Scientist: What surface does this nanobody cover? Its target is a nuclear transport factor 2 family protein from Parvularculaceae.

Target: MPDAFTEILEALKRYYDGLYYGDAVLLESVFHPGAVYHTASGEKPLTYDMPAYMDVVRKRTAPAALGDAYGYDVESVRFAGADTAFAVLTCALMGKRFTDFLSFTRIRGEWRIAAKVFHYDLIEKES

Starting nanobody: EVQLVESGGGVVQPGGSLRLSCVASRIIDRLRSVAWYRQTPGNQRDWLATILRTGLTGYADSVKGRFTVSRDNAKNTVYLQMNSLRPEDTALYYCRDFPNGYWGQGTLVTVSS

Computed backbone of the complex, before any changes:
């Protein structure tokens, strides 16, 4: 438990930093190659495999370059045995407030995200 | 520049208690996922305890039951209450806020008779 908790928190920081800085190499390193990316937010459901997801990250303007504030919260981490974890992470990027459900497995000593399923709300602008 | 300050270290006898504080400076608007570590010379930092913004906590086996992590969000501060201290708890103690990646300077705890 103690080492795994820290390992998940470190993986979540790499995950967020990959998104925030638009660093697809870093972001890809946190995912299992066969991971699922899925959301029902927006007009149509969206599913990516990892190559498609990394391509989106490479091509868009990074949140850091847009001037988005840096920050995320880890709402919870749950473990099942030595090799399975589930984390809930929230952040606000690119005009959206994300709630990420991140399922992890630990394979050969390395935690990687096996599924990213998430919801977002659009952030209303005040004038 | 350094954005976290640990304090509360000192010299205590075995069986004694100390409360450490981890205070964010004004650059950090709030602490989020804070962990405590300790380090002896020549060794890596050992994880002790973590507290999430939600109040969920985790502890290393070596300190479970003796150490308690807590937070006061109004003061932007996380605490480590250390009870039943032993000579092997002598170390430099650090806090870290995960989203910001900051380390403080550390606060020294010495447990000796």

Colleague: It covers an N-terminal helix and a neighbouring strand and loop, where hydrophobic side chains lie among charged ones. Numbering runs sequentially along each chain, without an antibody scheme. All structures and outcomes here are computed predictions about the interface, not measurements.

Scientist: Each step builds on the parent, the best design so far. What is the expected binding outcome of L52F with R53K?

Colleague: Probably greatly diminished binding. In the binder's CDR2, Leu52 rests against the target's Phe5, Val74 and Ser76, while Arg53 forms salt bridges with target Asp73 and Glu75. The variant cannot be placed reliably. Phenylalanine may crowd the site, but the two substitutions aren't separated here.

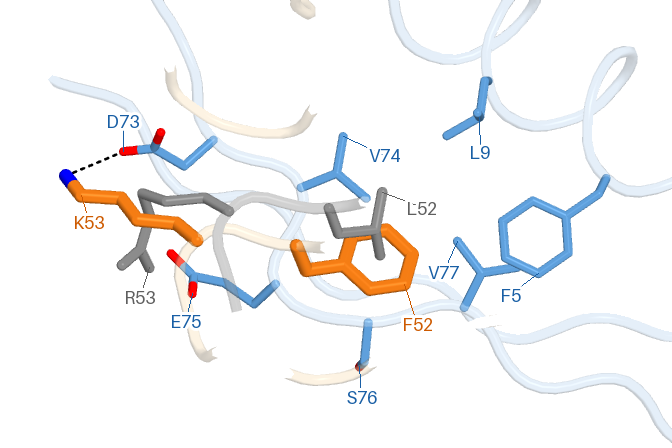
L52F and R53K near target Phe5, Asp73, Val74 and Glu75, with old side chains gray, new ones orange and target residues blue. In every panel, a dashed line is a polar contact in that particular model; some don't hold up in repeat predictions, and the text doesn't count them.

Scientist: If R32K were made, would you call the result a stronger or weaker binder?

Colleague: Neither; it is predicted to be comparable, so the parent stays. In CDR1, lysine keeps arginine's salt bridge to target Asp73 and hydrogen bond to the target's Tyr72 backbone. Packing against target Gly71 and Tyr72 is lost, perhaps offset by binder Pro99 settling against target Lys13 and Tyr70.

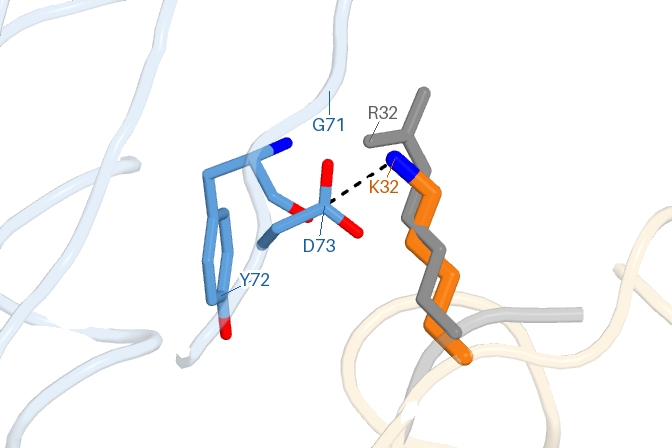
R32K beside target Gly71, Tyr72 and Asp73.

Scientist: How does G101D alter the way the binder recognises the target?

Colleague: Predicted recognition is essentially unchanged, and the substitution isn't kept. Glycine at this CDR3 position has no consistent contact. Aspartate reaches target Lys13, but despite their opposite charges no salt bridge appears.

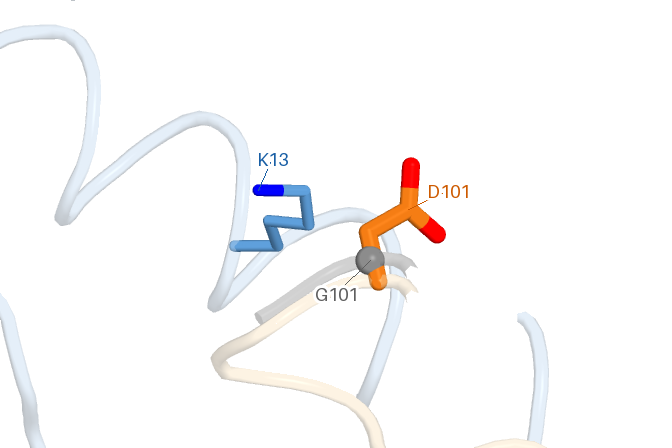
G101D beside target Lys13.

Scientist: Predict the direction in which R32E with F98P shifts affinity.

Colleague: Downward; predicted affinity drops sharply, and no dependable pose emerges. Glutamate would face target Asp73 with a like charge. Proline removes the CDR3 ring lying against target Leu9 and Glu10, and constrains the backbone. Either could be responsible.

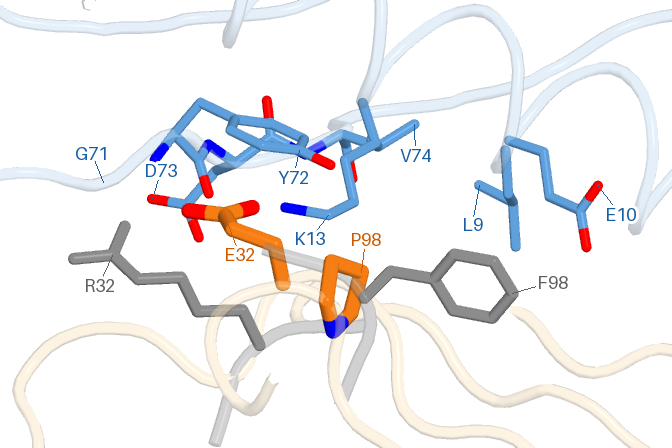
R32E and F98P laid onto the parent's pose, near target Leu9, Glu10, Tyr72 and Asp73.

Scientist: What binding outcome do you expect from D29Y, L56Q, G58A and P99T together?

Colleague: Much improved binding is predicted, and this becomes the parent. In CDR2, Gln56 meets target Phe5 and hydrogen-bonds to the target's Val77 backbone, where leucine had no stable contact. Binder Ala58 sits against that same Phe5, which glycine only grazed. Binder Thr99 keeps proline's backbone hydrogen bonds to target Lys13 and Tyr70, and leans on Tyr70 as well as Tyr72. Binder position 29 still has no regular partner.

Elsewhere, binder Leu52 gains contact with target Leu9, and binder Phe98 with target Thr6. Fuller coverage of the helix plausibly helps, but no single substitution can take the credit.

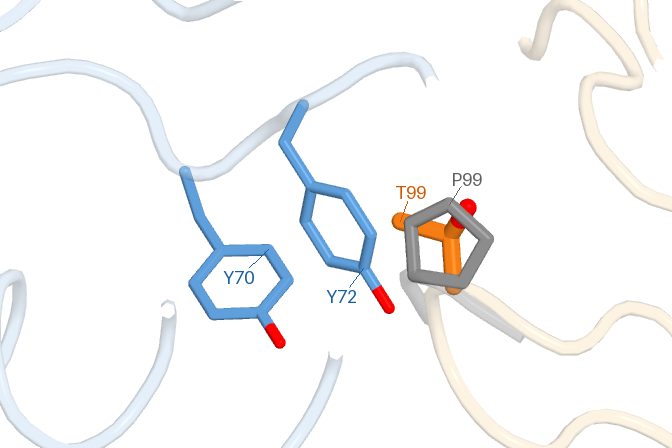
P99T beside target Tyr70 and Tyr72.

Scientist: Would L52F alone make a stronger or weaker binder?

Colleague: Far weaker, by prediction, with no trustworthy pose. Binder Leu52 now nestles among target Phe5, Leu9, Val74 and Ser76. Phenylalanine is hydrophobic too, so the likely problem is fitting its larger, rigid ring.

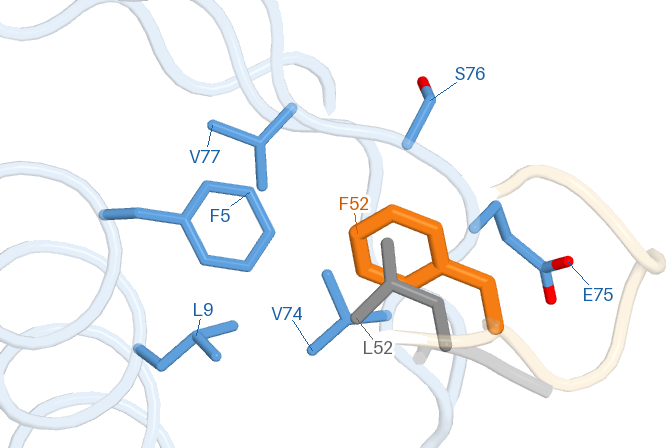
L52F among target Phe5, Leu9, Val74 and Ser76.

Scientist: How do S33A and G101N alter recognition?

Colleague: Modelled recognition improves, and both carry forward. Binder residue 33 goes from brushing target Val74 to brushing target Leu9, while binder residue 101 has no lasting contact before or after. Shedding a hydroxyl may suit those nonpolar neighbours, but the contacts don't explain the gain.

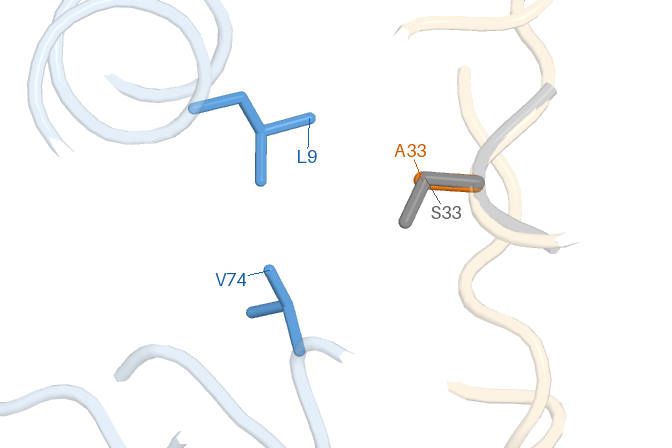
S33A near target Leu9 and Val74.

Scientist: Which way do T54N and F98Y shift affinity?

Colleague: Downward; it is expected to fall steeply. Binder Asn54 keeps threonine's hydrogen bond to the target's Glu75 backbone but loses the packing against that residue. Binder Tyr98 lies against target Leu9 and Glu10, whereas phenylalanine covered Thr6 and Leu9. Losing threonine's methyl group or adding tyrosine's hydroxyl might spoil the fit.

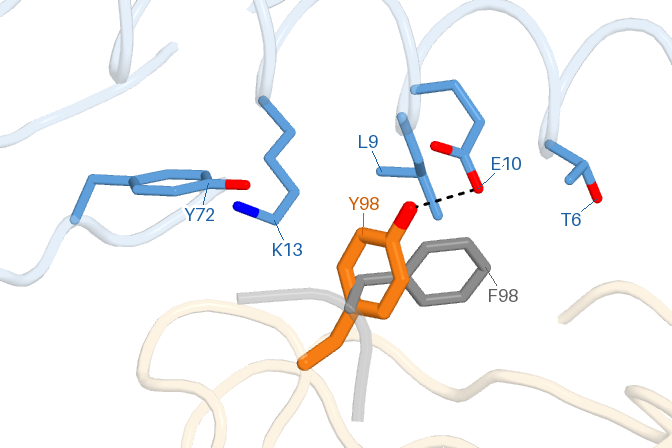
F98Y near target Thr6, Leu9 and Glu10.

Scientist: What is the expected outcome of F98V?

Colleague: Probably diminished binding. Valine still touches target Leu9 but loses Thr6, suggesting it is too short to span the helix surface as phenylalanine does.

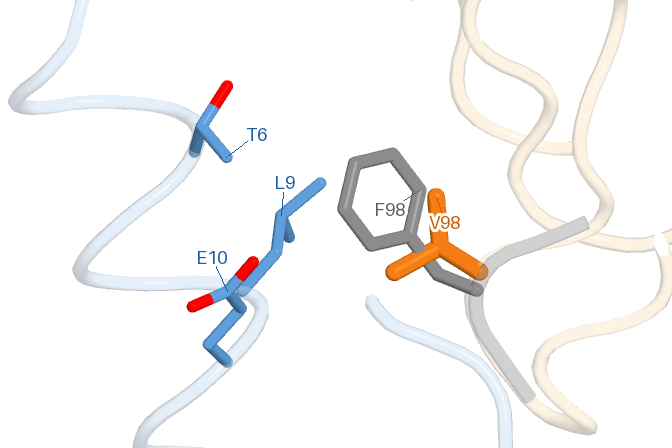
F98V beside target Thr6, Leu9 and Glu10.

Scientist: With A33N, is the binder stronger or weaker?

Colleague: Much weaker, in the prediction. Alanine only skims target Leu9. Asparagine presses against target Val74, and the adjacent binder Arg32 loses its packing with target Tyr72. A larger polar group seems poorly suited beside these hydrophobic residues, even though it makes contact.

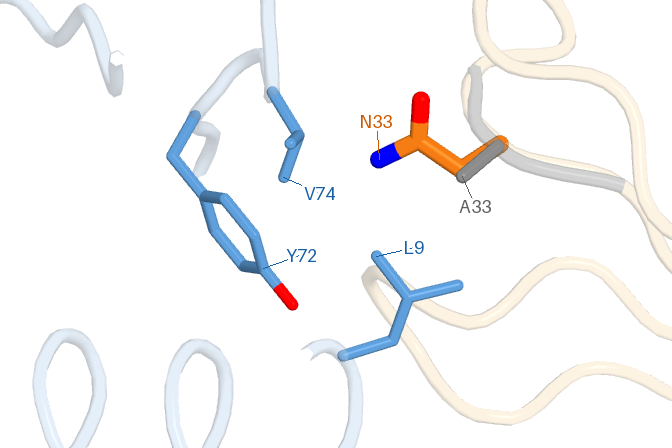
A33N near target Leu9, Tyr72 and Val74.

Scientist: What does N100H do to recognition?

Colleague: Recognition is predicted to improve, making this the parent. Both side chains lie against target Tyr70, while binder Thr99 loses contact with target Tyr72. Histidine's ring may fit the tyrosine better, though the contacts alone don't show why it helps.

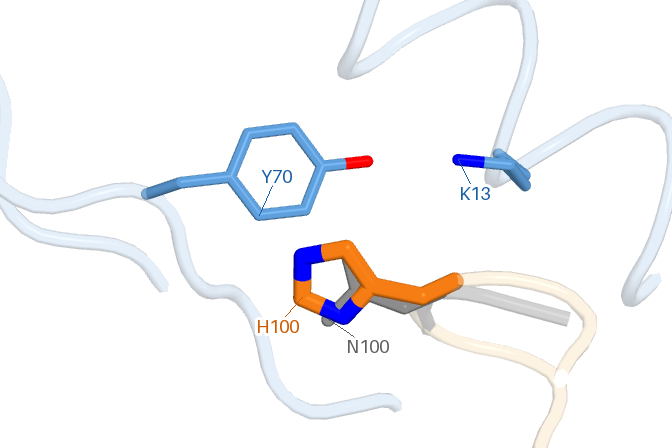
N100H near target Lys13 and Tyr70.

Scientist: Predict how affinity moves with L52F, T54S, A58E and T99S.

Colleague: Downward; computed affinity drops heavily, and the binder's placement is uncertain. The serines remove methyl groups from threonines that touched target Glu75 and Tyr70, and glutamate would bring charge beside target Phe5. L52F was very damaging alone and could be enough, so we learn little about the others.

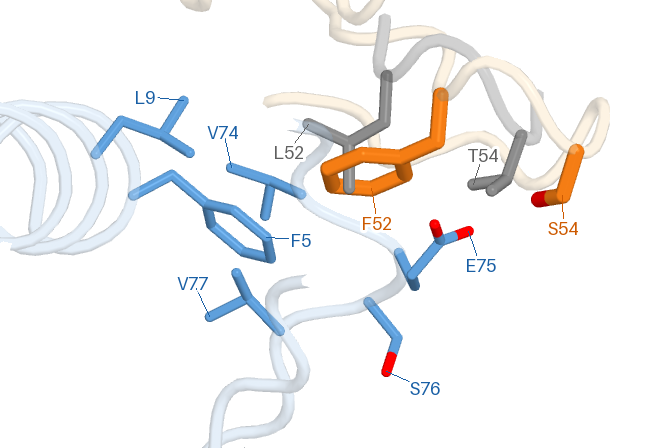
L52F and T54S near target Phe5, Leu9, Val74 and Glu75.

Scientist: What outcome is expected from L52I, R96L, H100I and N101Q?

Colleague: Binding is predicted to be greatly diminished. Binder Ile52 keeps leucine's hydrophobic partners but loses target Ser76. In CDR3, Leu96 cannot make arginine's salt bridge with target Glu10, Ile100 loses target Tyr70, and Thr99 shifts its packing from that Tyr70 to Tyr72. Binder Gln101 touches target Lys13, as Asn101 does in this parent. Several losses could contribute.

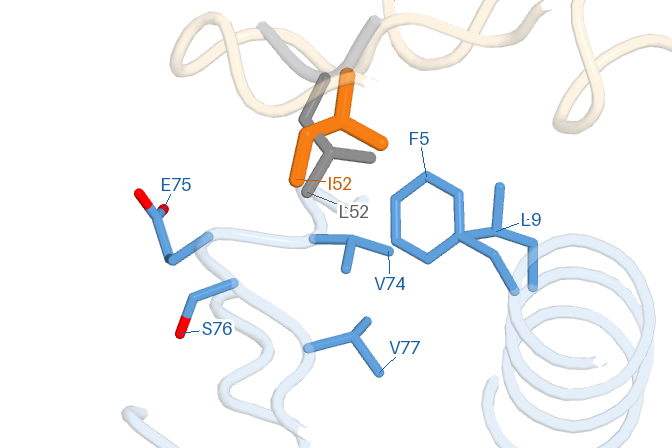
L52I among target Phe5, Leu9, Val74 and Ser76.

Scientist: Would R53Y with A58E give a stronger or weaker binder?

Colleague: Weaker, as modelled. Binder Tyr53 only grazes target Asp73, giving up arginine's salt bridges to it and Glu75, although binder Arg30 now pairs with Asp73. Binder Glu58 retains alanine's contact with target Phe5. The lost charge pairing is a plausible cause, but an acid beside that ring may also cost something.

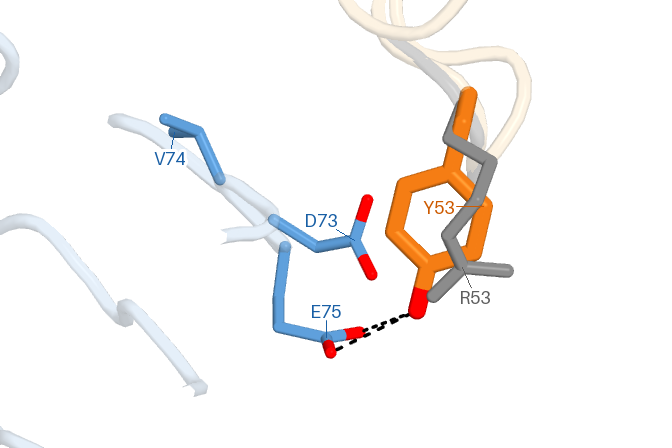
R53Y beside target Asp73, Val74 and Glu75.

Scientist: How does R53Y with R96L alter recognition?

Colleague: Predicted recognition worsens. Those arginines' salt bridges to target Asp73, Glu75 and Glu10 disappear. Binder Arg32 also stops resting on target Gly71 and Tyr72, while binder Thr99 regains Tyr72. Uncharged replacements seem a poorer match for this acidic surface.

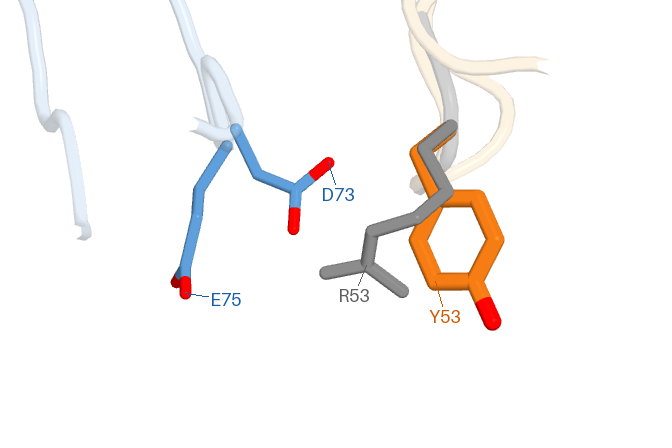
R53Y beside target Asp73 and Glu75.

Scientist: In which direction does R96S shift affinity?

Colleague: Downward; a large drop is predicted. The salt bridge to target Glu10 goes and the binder shifts position. Binder Arg32 loses its packing with target Gly71 and Tyr72 and its hydrogen bond to the latter's backbone, which binder Thr99 engages instead. Binder Arg96 may help anchor the pose. Yet the previous step also lost this bridge and suffered less, so the replacement probably matters too.

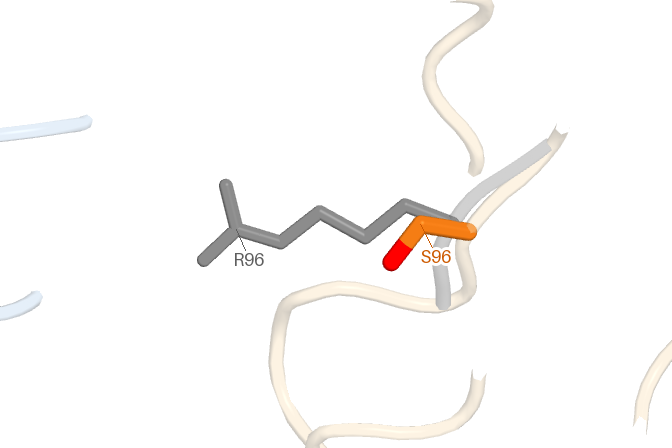
R96S with the parent laid onto the new pose, and no target residue close enough to draw.

Scientist: Which design is best overall?

Colleague: The parent carrying D29Y, S33A, L56Q, G58A, P99T, N100H and G101N. It is predicted to bind far better than the start, with a confidently modelled interface.

Final nanobody: EVQLVESGGGVVQPGGSLRLSCVASRIIYRLRAVAWYRQTPGNQRDWLATILRTGQTAYADSVKGRFTVSRDNAKNTVYLQMNSLRPEDTALYYCRDFTHNYWGQGTLVTVSS

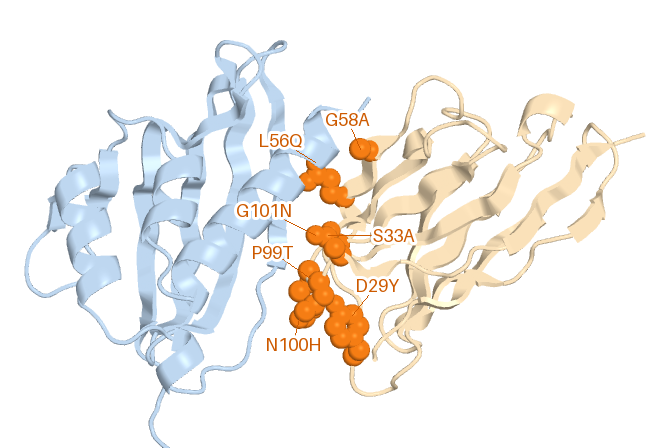
The final complex, with the target pale blue, the binder pale orange and side chains that differ from the start as orange spheres.

Scientist: So what does this target want from a binder?

Colleague: The predictions favor closely fitted hydrophobic contacts flanked by positive charge. Binder Leu52 sits among target Phe5, Leu9 and Val74, and binder Phe98 spans target Thr6 and Leu9. Arginines at binder positions 32, 53 and 96 meet the target's acidic Asp73, Glu75 and Glu10, with lysine comparable at 32.

They also favor binder His100 against target Tyr70. With support only from combined substitutions, they favor small alanines at binder positions 33 and 58, and Thr54, Gln56 and Thr99 for packing plus hydrogen bonds. They argue against phenylalanine at 52, a larger polar residue at 33, shrinking 98, and removing the positive charges that face the target's acids.